The target is the divalent-cation tolerance protein CutA from Shewanella.

Target sequence: MQNKLLLVITTLPSKESATELAKELIEKKLAACIQISAPVCSIYLWQDKVCEEQEYQLQIKCTQACYSVLEQTISQRHPYQVPEIIAIAINDGLPEYINWVNEVTST

Starting antibody Fv, numbered sequentially along each chain: VH: EVQLVESGGGLVQPGGSLRLSCAASGFNPRVNAYHWVRQAPGKGLEWVASIRIFNGDTYYADSVKGRFTISADTSKNTAYLQMNSLRAEDTAVYYCARISLEYGNYLAYWGQGTLVTVSS VL: DIQMTQSPSSLSASVGDRVTITCRASQSIFSYLAWYQQKPGKAPKLLIYSASSLASGVPSRFSGSRSGTDFTLTISSLQPEDFATYYCQQNYDFPYTFGQGTKVEIK

Predicted structure:
Amino acid sequence: MQNKLLLVITTLPSKESATELAKELIEKKLAACIQISAPVCSIYLWQDKVCEEQEYQLQIKCTQACYSVLEQTISQRHPYQVPEIIAIAINDGLPEYINWVNEVTST
Amino acid sequence: EVQLVESGGGLVQPGGSLRLSCAASGFNPRVNAYHWVRQAPGKGLEWVASIRIFNGDTYYADSVKGRFTISADTSKNTAYLQMNSLRAEDTAVYYCARISLEYGNYLAYWGQGTLVTVSS
Amino acid sequence: DIQMTQSPSSLSASVGDRVTITCRASQSIFSYLAWYQQKPGKAPKLLIYSASSLASGVPSRFSGSRSGTDFTLTISSLQPEDFATYYCQQNYDFPYTFGQGTKVEIK
């Protein structure tokens, strides 16, 4: 039975911390592939102030079966109090890619 | 401008109690934790306790579990270590430590330490 | 608990020598390892984070590496100011644990 694929997005304050987390998620087979963005400018409200910070976005390809453990792992490693961790369902993809994602991740 | 200042150390008899404070200033408000690390005279570093500010989760070394309590007061930017039932082996310099966000969960900032001496 | 076995416990070396200090983790900690330098009467100073990344302001003669559960701190050309005690620490799981320390003495 194929698992539903997810794109999970989180942001981290440095490339080094993003890379560290990405490697752990891959080694644990919680994700198949992770892109780390070029620096992005994040604008948000925190404690009634508009904040502007440079961050790195992780784009994580994984399965629904892995999501709960993936989320816990990200939350445990994340330096922020309330980290951005959101999931987007992947409705379609190249069949060979979808099969590969299921093959390389934990069930 | 980031600073951690420990206070509350001193001489106490075995079985006594002491409360340490760690005043923090200049930290990014998104930083989530305080950590206590101690070092007995002439010995290595030992992690003691941690608290996650947002949800109040606490973690303790086995050597202090049940005797020490870590807490935080976010309105004062201060963490505390309540030490009860003190023993001679608790004699150490106690450091407060926190992360710098750019490194992740690594203890980049340390206070000067406060000495706790437990002896009769 | 994750044990960190650090060696050697002490060493003496001459200025200009290549110095290597090792830590072995009792289980996988991925790259979640730091190296600290501590001089007498001072708080520890973060040197290396994420196994191999230099903290800001740390001289390039310091480097860190990982092979499985074996971690290495290398000082490529020892300087007089490198006289200190060095500690590894894992921050993968609580309880966080330090190695026993390595005292480096300059002849």
């Amino acid at each position: 039975m194929q698992n539903k694929l997810l794109l999970v997005i989180t942001t981290l304050p440095s490339k080094e911390s993003a890379t560290e987390l990405a490697k752990e998620l891959i080694e644990k087979k919680l994700a198949a592939c992770i892109q780390i963005s070029a620096p992005v400018c994040s604008i948000y409200l925190w404690q009634d102030k508009v904040c502007e910070e440079q961050e790195y976005q992780l784009q994580i390809k994984c399965t629904q079966a892995c999501y709960s453990v993936l989320e816990q792992t990200i939350s445990q490693r994340h330096p922020y109090q309330v980290p951005e961790i959101i999931a987007i369902a992947i409705n379609d993809g190249l069949p060979e890619y979808i099969n590969w994602v299921n093959e390389v991740t934990s069930t | 401008e980031v600073q951690l200042v420990e206070s509350g150390g001193g001489l106490v008899q075995p079985g006594g109690s002491l409360r340490l404070s760690c005043a923090a200033s200049g930290f990014n408000p998104r930083v989530n934790a305080y950590h206590w690390v101690r070092q007995a005279p002439g010995k290595g570093l030992e992690w003691v306790a941690s608290i996650r500010i947002f949800n109040g989760d606490t973690y303790y070394a086995d050597s202090v579990k049940g005797r020490f309590t870590i807490s935080a007061d976010t309105s004062k930017n201060t963490a505390y270590l309540q030490m009860n039932s003190l023993r001679a082996e608790d004699t150490a310099v106690y450091y407060c430590a926190r992360i710098s966000l750019e490194y992740g969960n690594y203890l980049a900032y340390w206070g000067q330490g406060t000495l706790v001496t437990v002896s009769s | 608990d994750i044990q960190m076995t650090q060696s050697p416990s002490s060493l003496s070396a001459s200025v200009g020598d290549r110095v290597t200090i090792t830590c072995r983790a009792s289980q996988s900690i991925f790259s979640y390892l730091a190296w600290y330098q501590q001089k007498p009467g001072k708080a520890p100073k973060l040197l290396i984070y994420s196994a191999s990344s230099l903290a800001s302001g740390v001289p390039s003669r310091f480097s860190g590496s990982r092979s499985g559960t074996d971690f290495t701190l290398t000082i490529s050309s020892l300087q007089p100011e490198d006289f200190a005690t060095y500690y590894c620490q894992q921050n993968y799981d609580f309880p966080y644990t330090f190695g026993q320390g390595t005292k480096v003495e300059i002849k």

All structures and outcomes here come from computed predictions of the interface, not from measurements.

## Step 1: H:Pro29

Q: Does changing H:proline 29 to isoleucine strengthen the binder's hold on the target?

A: No, predicted binding stays roughly where it was. In CDR-H1 of the heavy chain (H:), either residue rests against the target's Trp46 and makes a backbone hydrogen bond to its Gln81. The starting design remains the reference, the best so far.

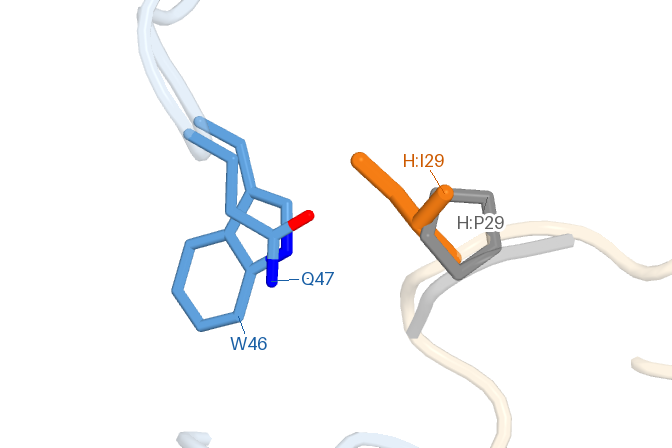
H:proline 29 to isoleucine near target Trp46 and Gln47, with the old side chain gray, the new one orange and the target blue. The close-ups each come from a single predicted structure, whose polar contacts are dashed; the text follows the consensus of the predictions, so the two can differ.

## Step 2: H:Asn105

Q: Would H:asparagine 105 to serine hurt how the binder sticks?

A: No, the prediction shows no real effect. Both small polar residues hydrogen-bond from CDR-H3 to the backbone of Arg77 (unprefixed residues are the target's). The reference keeps asparagine.

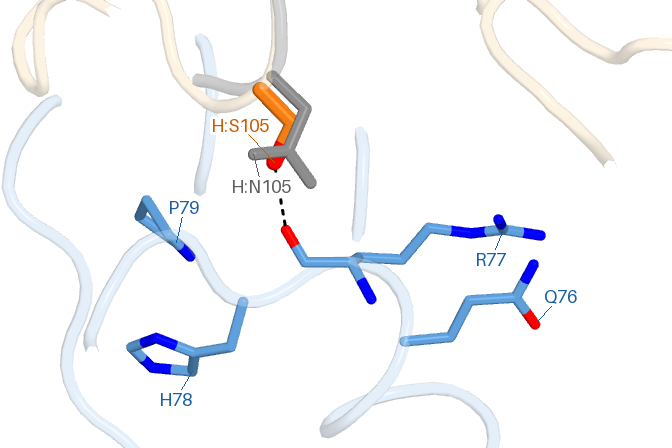
H:asparagine 105 to serine near Gln76, Arg77, His78 and Pro79.

## Step 3: H:Glu102 and L:Phe30

Q: Do H:glutamate 102 to tyrosine and, on the light chain, L:phenylalanine 30 to serine make the binder stickier?

A: No, it is predicted to be less sticky. H:Tyr102 keeps the backbone bond to Ser14 and adds contact with Pro13. In CDR-L1, L:Phe30 lies across Glu24, Glu27 and Lys28, whereas serine touches Glu24 and hydrogen-bonds to Glu27. Covering less of this helix may be the cost. Neither replacement is kept.

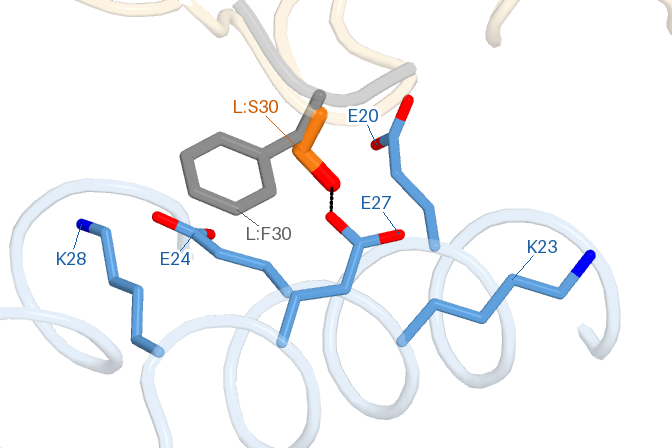
L:phenylalanine 30 to serine near Glu24, Glu27 and Lys28.

## Step 4: L:Phe30 and L:Tyr32

Q: Do L:phenylalanine 30 to asparagine and L:tyrosine 32 to phenylalanine strengthen the hold?

A: No, predicted binding gets much weaker. L:Tyr32 normally nestles against Glu20, Glu24 and Arg77 and hydrogen-bonds to Glu24. Losing its hydroxyl along with the neighboring ring may undo this patch, but the variant cannot be placed reliably, so its contacts are unknown. The reference stands.

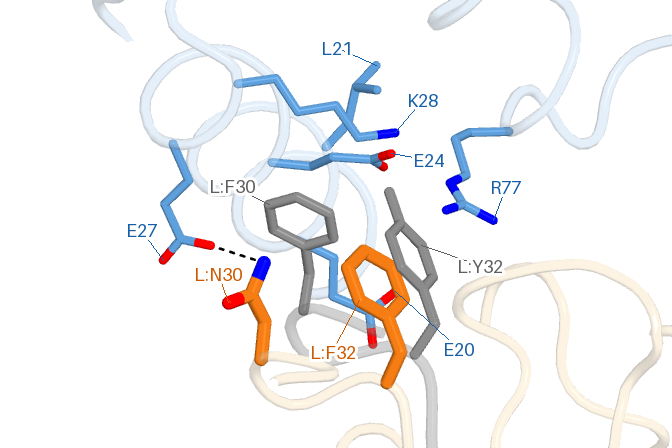
L:phenylalanine 30 to asparagine and L:tyrosine 32 to phenylalanine near Glu20, Glu24, Lys28 and Arg77.

## Step 5: H:Gly104 and L:Ser31

Q: Would H:glycine 104 to lysine with L:serine 31 to threonine hurt binding?

A: Yes, it is predicted to hurt badly. The original residues only graze Ser17 and Glu20, respectively. Lysine might crowd CDR-H3, but no dependable binding arrangement emerges to show this. Both are discarded.

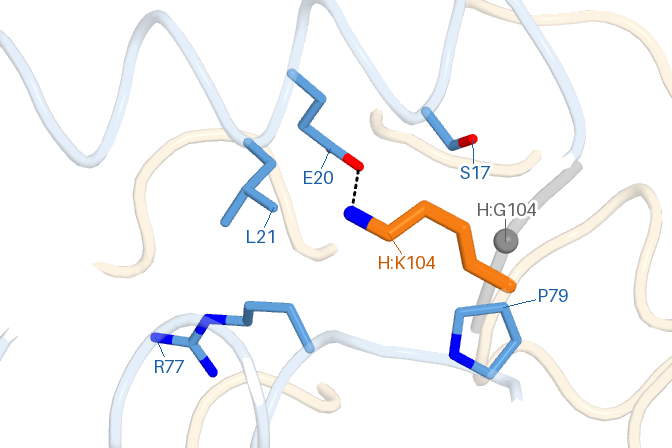
H:glycine 104 to lysine near Ser17, Glu20, Leu21 and Arg77.

## Step 6: L:Tyr49

Q: Does L:tyrosine 49 to glutamine make the binder stickier?

A: No, it is modelled as about equally sticky. This framework tyrosine leans on Glu16, which glutamine hardly reaches, so the contact seems dispensable. Tyrosine stays.

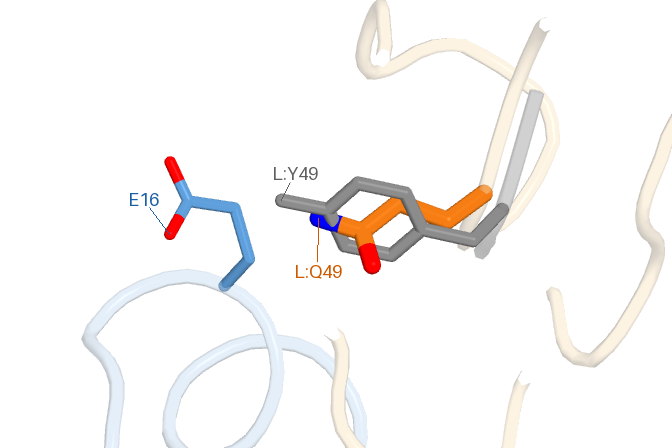
L:tyrosine 49 to glutamine near Glu16.

## Step 7: H:Pro29 and L:Tyr49

Q: Do H:proline 29 to asparagine and L:tyrosine 49 to lysine strengthen the hold?

A: No, predicted binding is about unchanged. H:Asn29 trades Trp46 for contact and a hydrogen bond with Gln47, keeping the backbone bond to Gln81. L:Lys49 only brushes Glu16 despite their opposite charges. Neither is adopted.

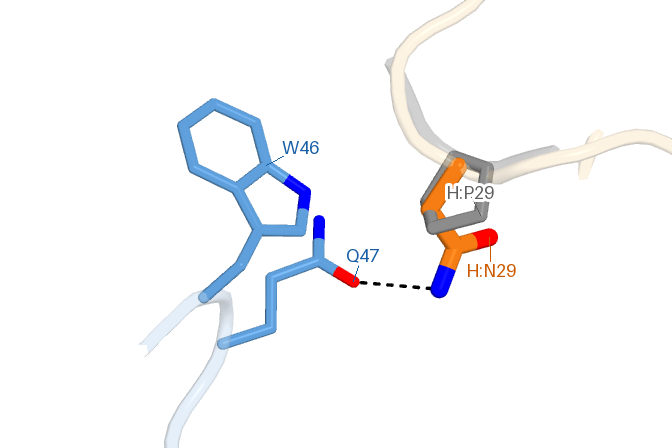
H:proline 29 to asparagine near Trp46 and Gln47.

## Step 8: H:Asn28 and H:Ile53

Q: Would H:asparagine 28 to histidine with H:isoleucine 53 to proline hurt binding?

A: No, it should actually help, by prediction. H:Asn28 scarcely reaches Glu53, while histidine presses against it and forms a hydrogen bond. In CDR-H2, H:Ile53 skims Gln81 and proline makes no lasting contact. Bonds from H:Val31 to Gln81 and H:Arg52 to Gln76 disappear. Histidine plausibly explains the gain, though proline could help by stiffening its loop. Both enter the reference.

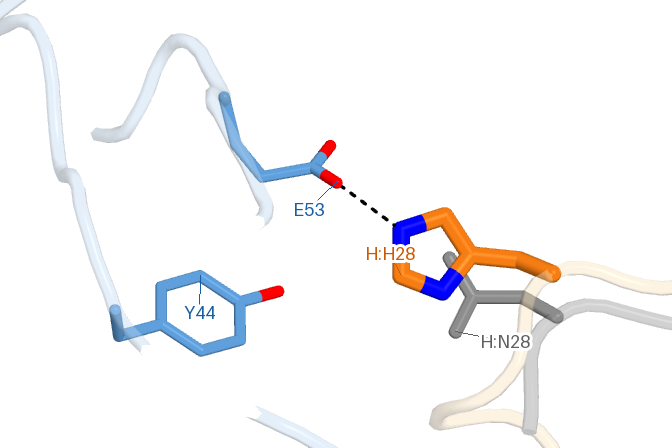
H:asparagine 28 to histidine near Tyr44 and Glu53.

## Step 9: H:His28 and L:Tyr92

Q: Do H:histidine 28 to aspartate and L:tyrosine 92 to aspartate make the binder stickier?

A: No, it is predicted to be far less sticky. H:Asp28 replaces the hydrogen bond to Glu53 with a like-charge encounter. In CDR-L3, L:Asp92 gains a salt bridge to Arg77 but loses tyrosine's bond to Lys28 and sits near the negative Glu24. Repulsion probably outweighs the bridge. The reference stands.

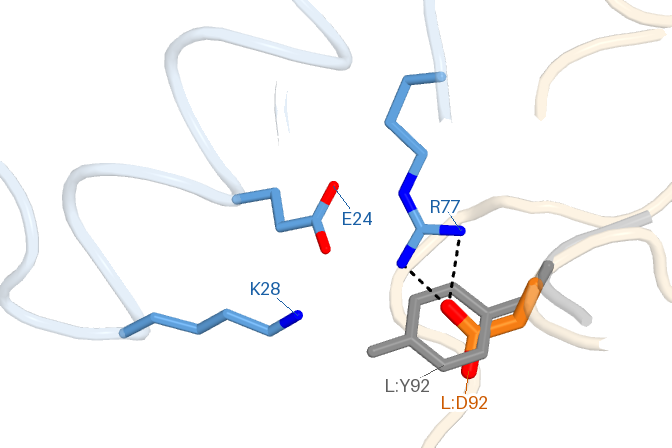
L:tyrosine 92 to aspartate near Glu24, Lys28 and Arg77.

## Step 10: H:Leu101 and H:Glu102

Q: Do H:leucine 101 to lysine and H:glutamate 102 to aspartate strengthen the hold?

A: Yes, they strengthen predicted binding. H:Lys101 keeps leucine's contacts with Pro13 and Tyr80 but loses Pro79. H:Asp102 retains the backbone bond to Ser14, and H:His28 now touches Tyr80. Positive charge may suit this acidic surface, but the contacts offer no clear explanation. Both are carried forward.

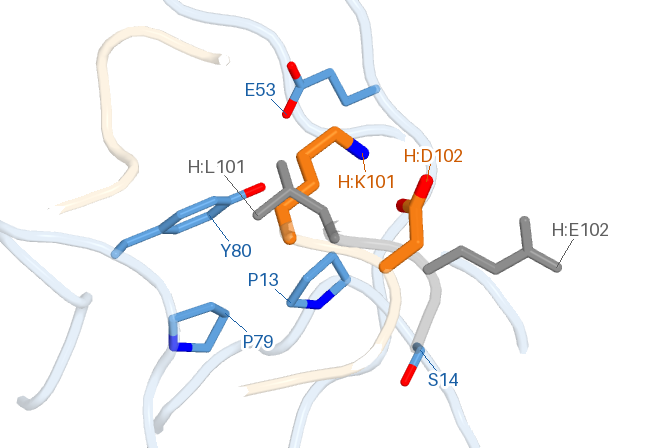
H:leucine 101 to lysine and H:glutamate 102 to aspartate near Pro13, Ser14, Pro79 and Tyr80.

## Step 11: H:Tyr103

Q: Would H:tyrosine 103 to valine hurt binding?

A: No, little effect is expected. Both residues only graze Ser17, so the ring seems to add little. H:Lys101 loses contact with Tyr80, and the reference keeps tyrosine.

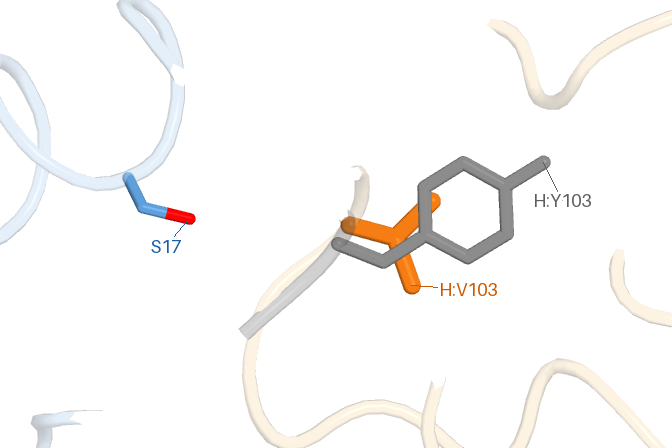
H:tyrosine 103 to valine near Ser17.

## Step 12: H:Tyr103 and L:Tyr32

Q: Do H:tyrosine 103 to aspartate and L:tyrosine 32 to isoleucine make the binder stickier?

A: No, it is computed to be much less sticky. H:Asp103 loses its slight touch on Ser17. L:Ile32 still meets Glu20 and Arg77 but loses Glu24, hydrogen bond included, and H:Pro29 loses its bond to Gln81. Together with step 4, this suggests L:Tyr32 matters, although the added negative charge could also hurt. Neither is kept.

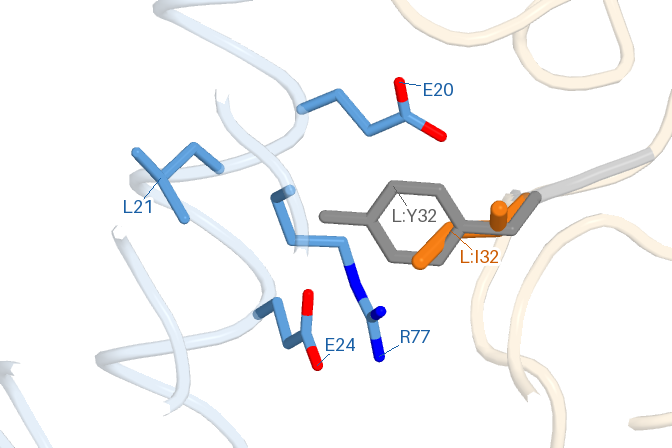
L:tyrosine 32 to isoleucine near Glu20, Glu24 and Arg77.

## Step 13: H:Tyr106

Q: Does H:tyrosine 106 to arginine strengthen the hold?

A: Yes, the modelled hold is stronger. Tyrosine's hydrogen bond to Glu20 becomes a salt bridge. Since this CDR-H3 replacement comes alone, pairing opposite charges is the likely reason. H:Arg106 joins the reference.

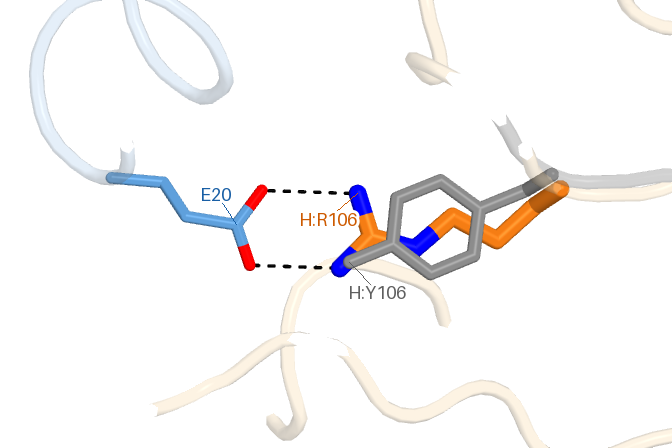
H:tyrosine 106 to arginine near Glu20.

## Step 14: L:Ser31

Q: Would L:serine 31 to glycine hurt binding?

A: Yes, it is predicted to hurt. In the current reference, serine touches and hydrogen-bonds to Glu20, which glycine hardly contacts. H:Val31 gains contact with Tyr80, but the bond from H:Arg52 to Gln76, which had returned, is lost. The hydroxyl appears useful here, and serine stays.

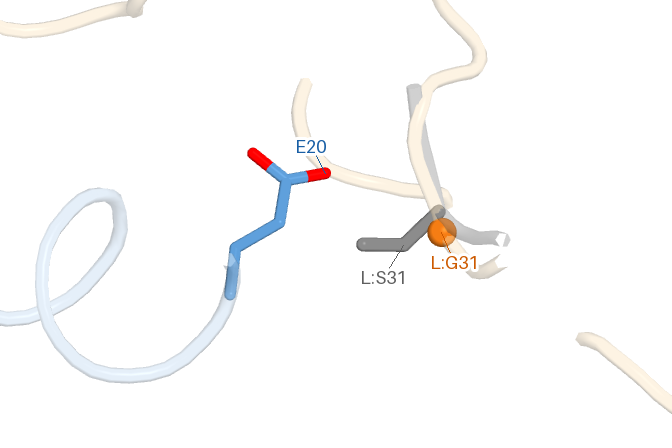
L:serine 31 to glycine near Glu20.

## Step 15: H:Phe54 and L:Ser50

Q: Do H:phenylalanine 54 to leucine and L:serine 50 to arginine make the binder stickier?

A: No, predicted stickiness falls. H:Leu54 trades Val82 for Trp46 and adds a backbone bond to its existing partner, Gln81. In CDR-L2, L:Arg50 gives up serine's hydrogen bond to Glu20 and lies against Glu16 and Glu20 without a salt bridge. H:Asp102 also loses its bond to Ser14. A nearby positive charge seems insufficient, though either replacement could be responsible. Both are dropped.

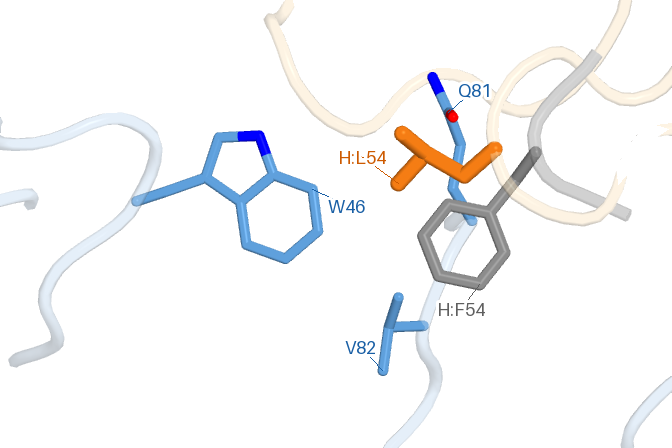
H:phenylalanine 54 to leucine near Trp46, Gln81 and Val82.

## Step 16: H:Asn105 and L:Tyr92

Q: Do H:asparagine 105 to glutamate and L:tyrosine 92 to asparagine strengthen the hold?

A: No, predicted binding gets weaker. H:Asn105 now bonds to the backbone of Gln76, to which glutamate cannot donate a side-chain hydrogen bond. L:Asn92 bonds to Arg77 but loses tyrosine's packing and its bonds to Lys28 and Gln76. New hydrogen bonds elsewhere, to Ser17 and Arg77, apparently do not compensate. The reference stands.

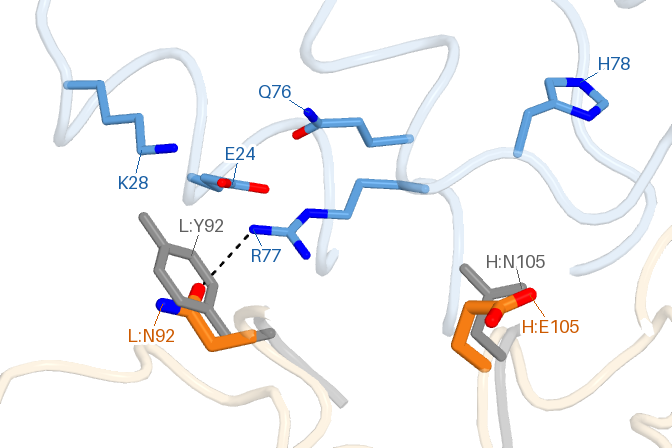
H:asparagine 105 to glutamate and L:tyrosine 92 to asparagine near Lys28, Gln76 and Arg77.

## Step 17: H:Arg30 and L:Ser31

Q: Would H:arginine 30 to glycine with L:serine 31 to tyrosine hurt binding?

A: Yes, weaker binding is expected. H:Arg30 lies against Tyr44, Trp46 and Tyr80 and bonds to the backbone of Val82, while glycine keeps only the backbone bond to Gln81. L:Tyr31 leaves Glu20 for Lys23 and Glu27. Other light-chain residues gain contact with Glu16 and Glu20 but lose bonds to Gln76. Either replacement could account for the drop, and neither is kept.

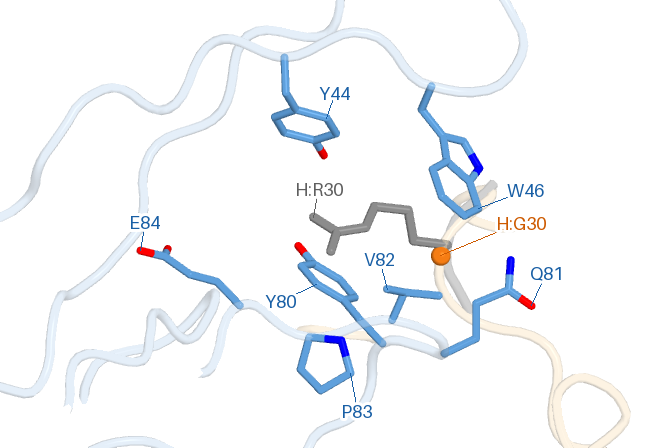
H:arginine 30 to glycine near Tyr44, Trp46, Tyr80 and Val82.

## The resulting design

The best design is the reference from step 13, carrying H:His28, H:Pro53, H:Lys101, H:Asp102 and H:Arg106. It is predicted to bind far better than the start, with a confidently modelled interface.

Final sequence: VH: EVQLVESGGGLVQPGGSLRLSCAASGFHPRVNAYHWVRQAPGKGLEWVASIRPFNGDTYYADSVKGRFTISADTSKNTAYLQMNSLRAEDTAVYYCARISKDYGNRLAYWGQGTLVTVSS VL: DIQMTQSPSSLSASVGDRVTITCRASQSIFSYLAWYQQKPGKAPKLLIYSASSLASGVPSRFSGSRSGTDFTLTISSLQPEDFATYYCQQNYDFPYTFGQGTKVEIK

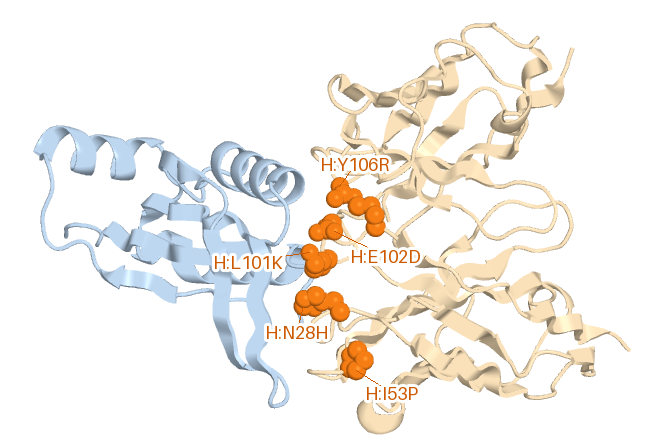
The final complex, with the target pale blue, the binder pale orange and the changed side chains as orange spheres.

## What CutA wants from a binder

Along the helix bearing Glu20 and Glu24, the predictions favor hydrogen-bond donors and a well-placed positive charge. Single replacements support H:Arg106 and L:Ser31, both facing Glu20. Paired replacements suggest keeping L:Ser50 and the aromatic L:Phe30, L:Tyr32 and L:Tyr92, which together cover Glu24, Lys28 and Arg77.

Elsewhere, they favor the long H:Arg30 against Tyr44, Trp46 and Tyr80, H:His28 bonding to Glu53, and a small donor at H:105 for the backbone around Gln76 and Arg77. Backbone bonds to Gln81 and Ser14 survive varied side chains, and H:29 and L:49 are tolerant. The predictions argue against acidic residues beside Glu53 or Glu24, against shrinking the aromatic contacts and, more tentatively, against bulk at H:104.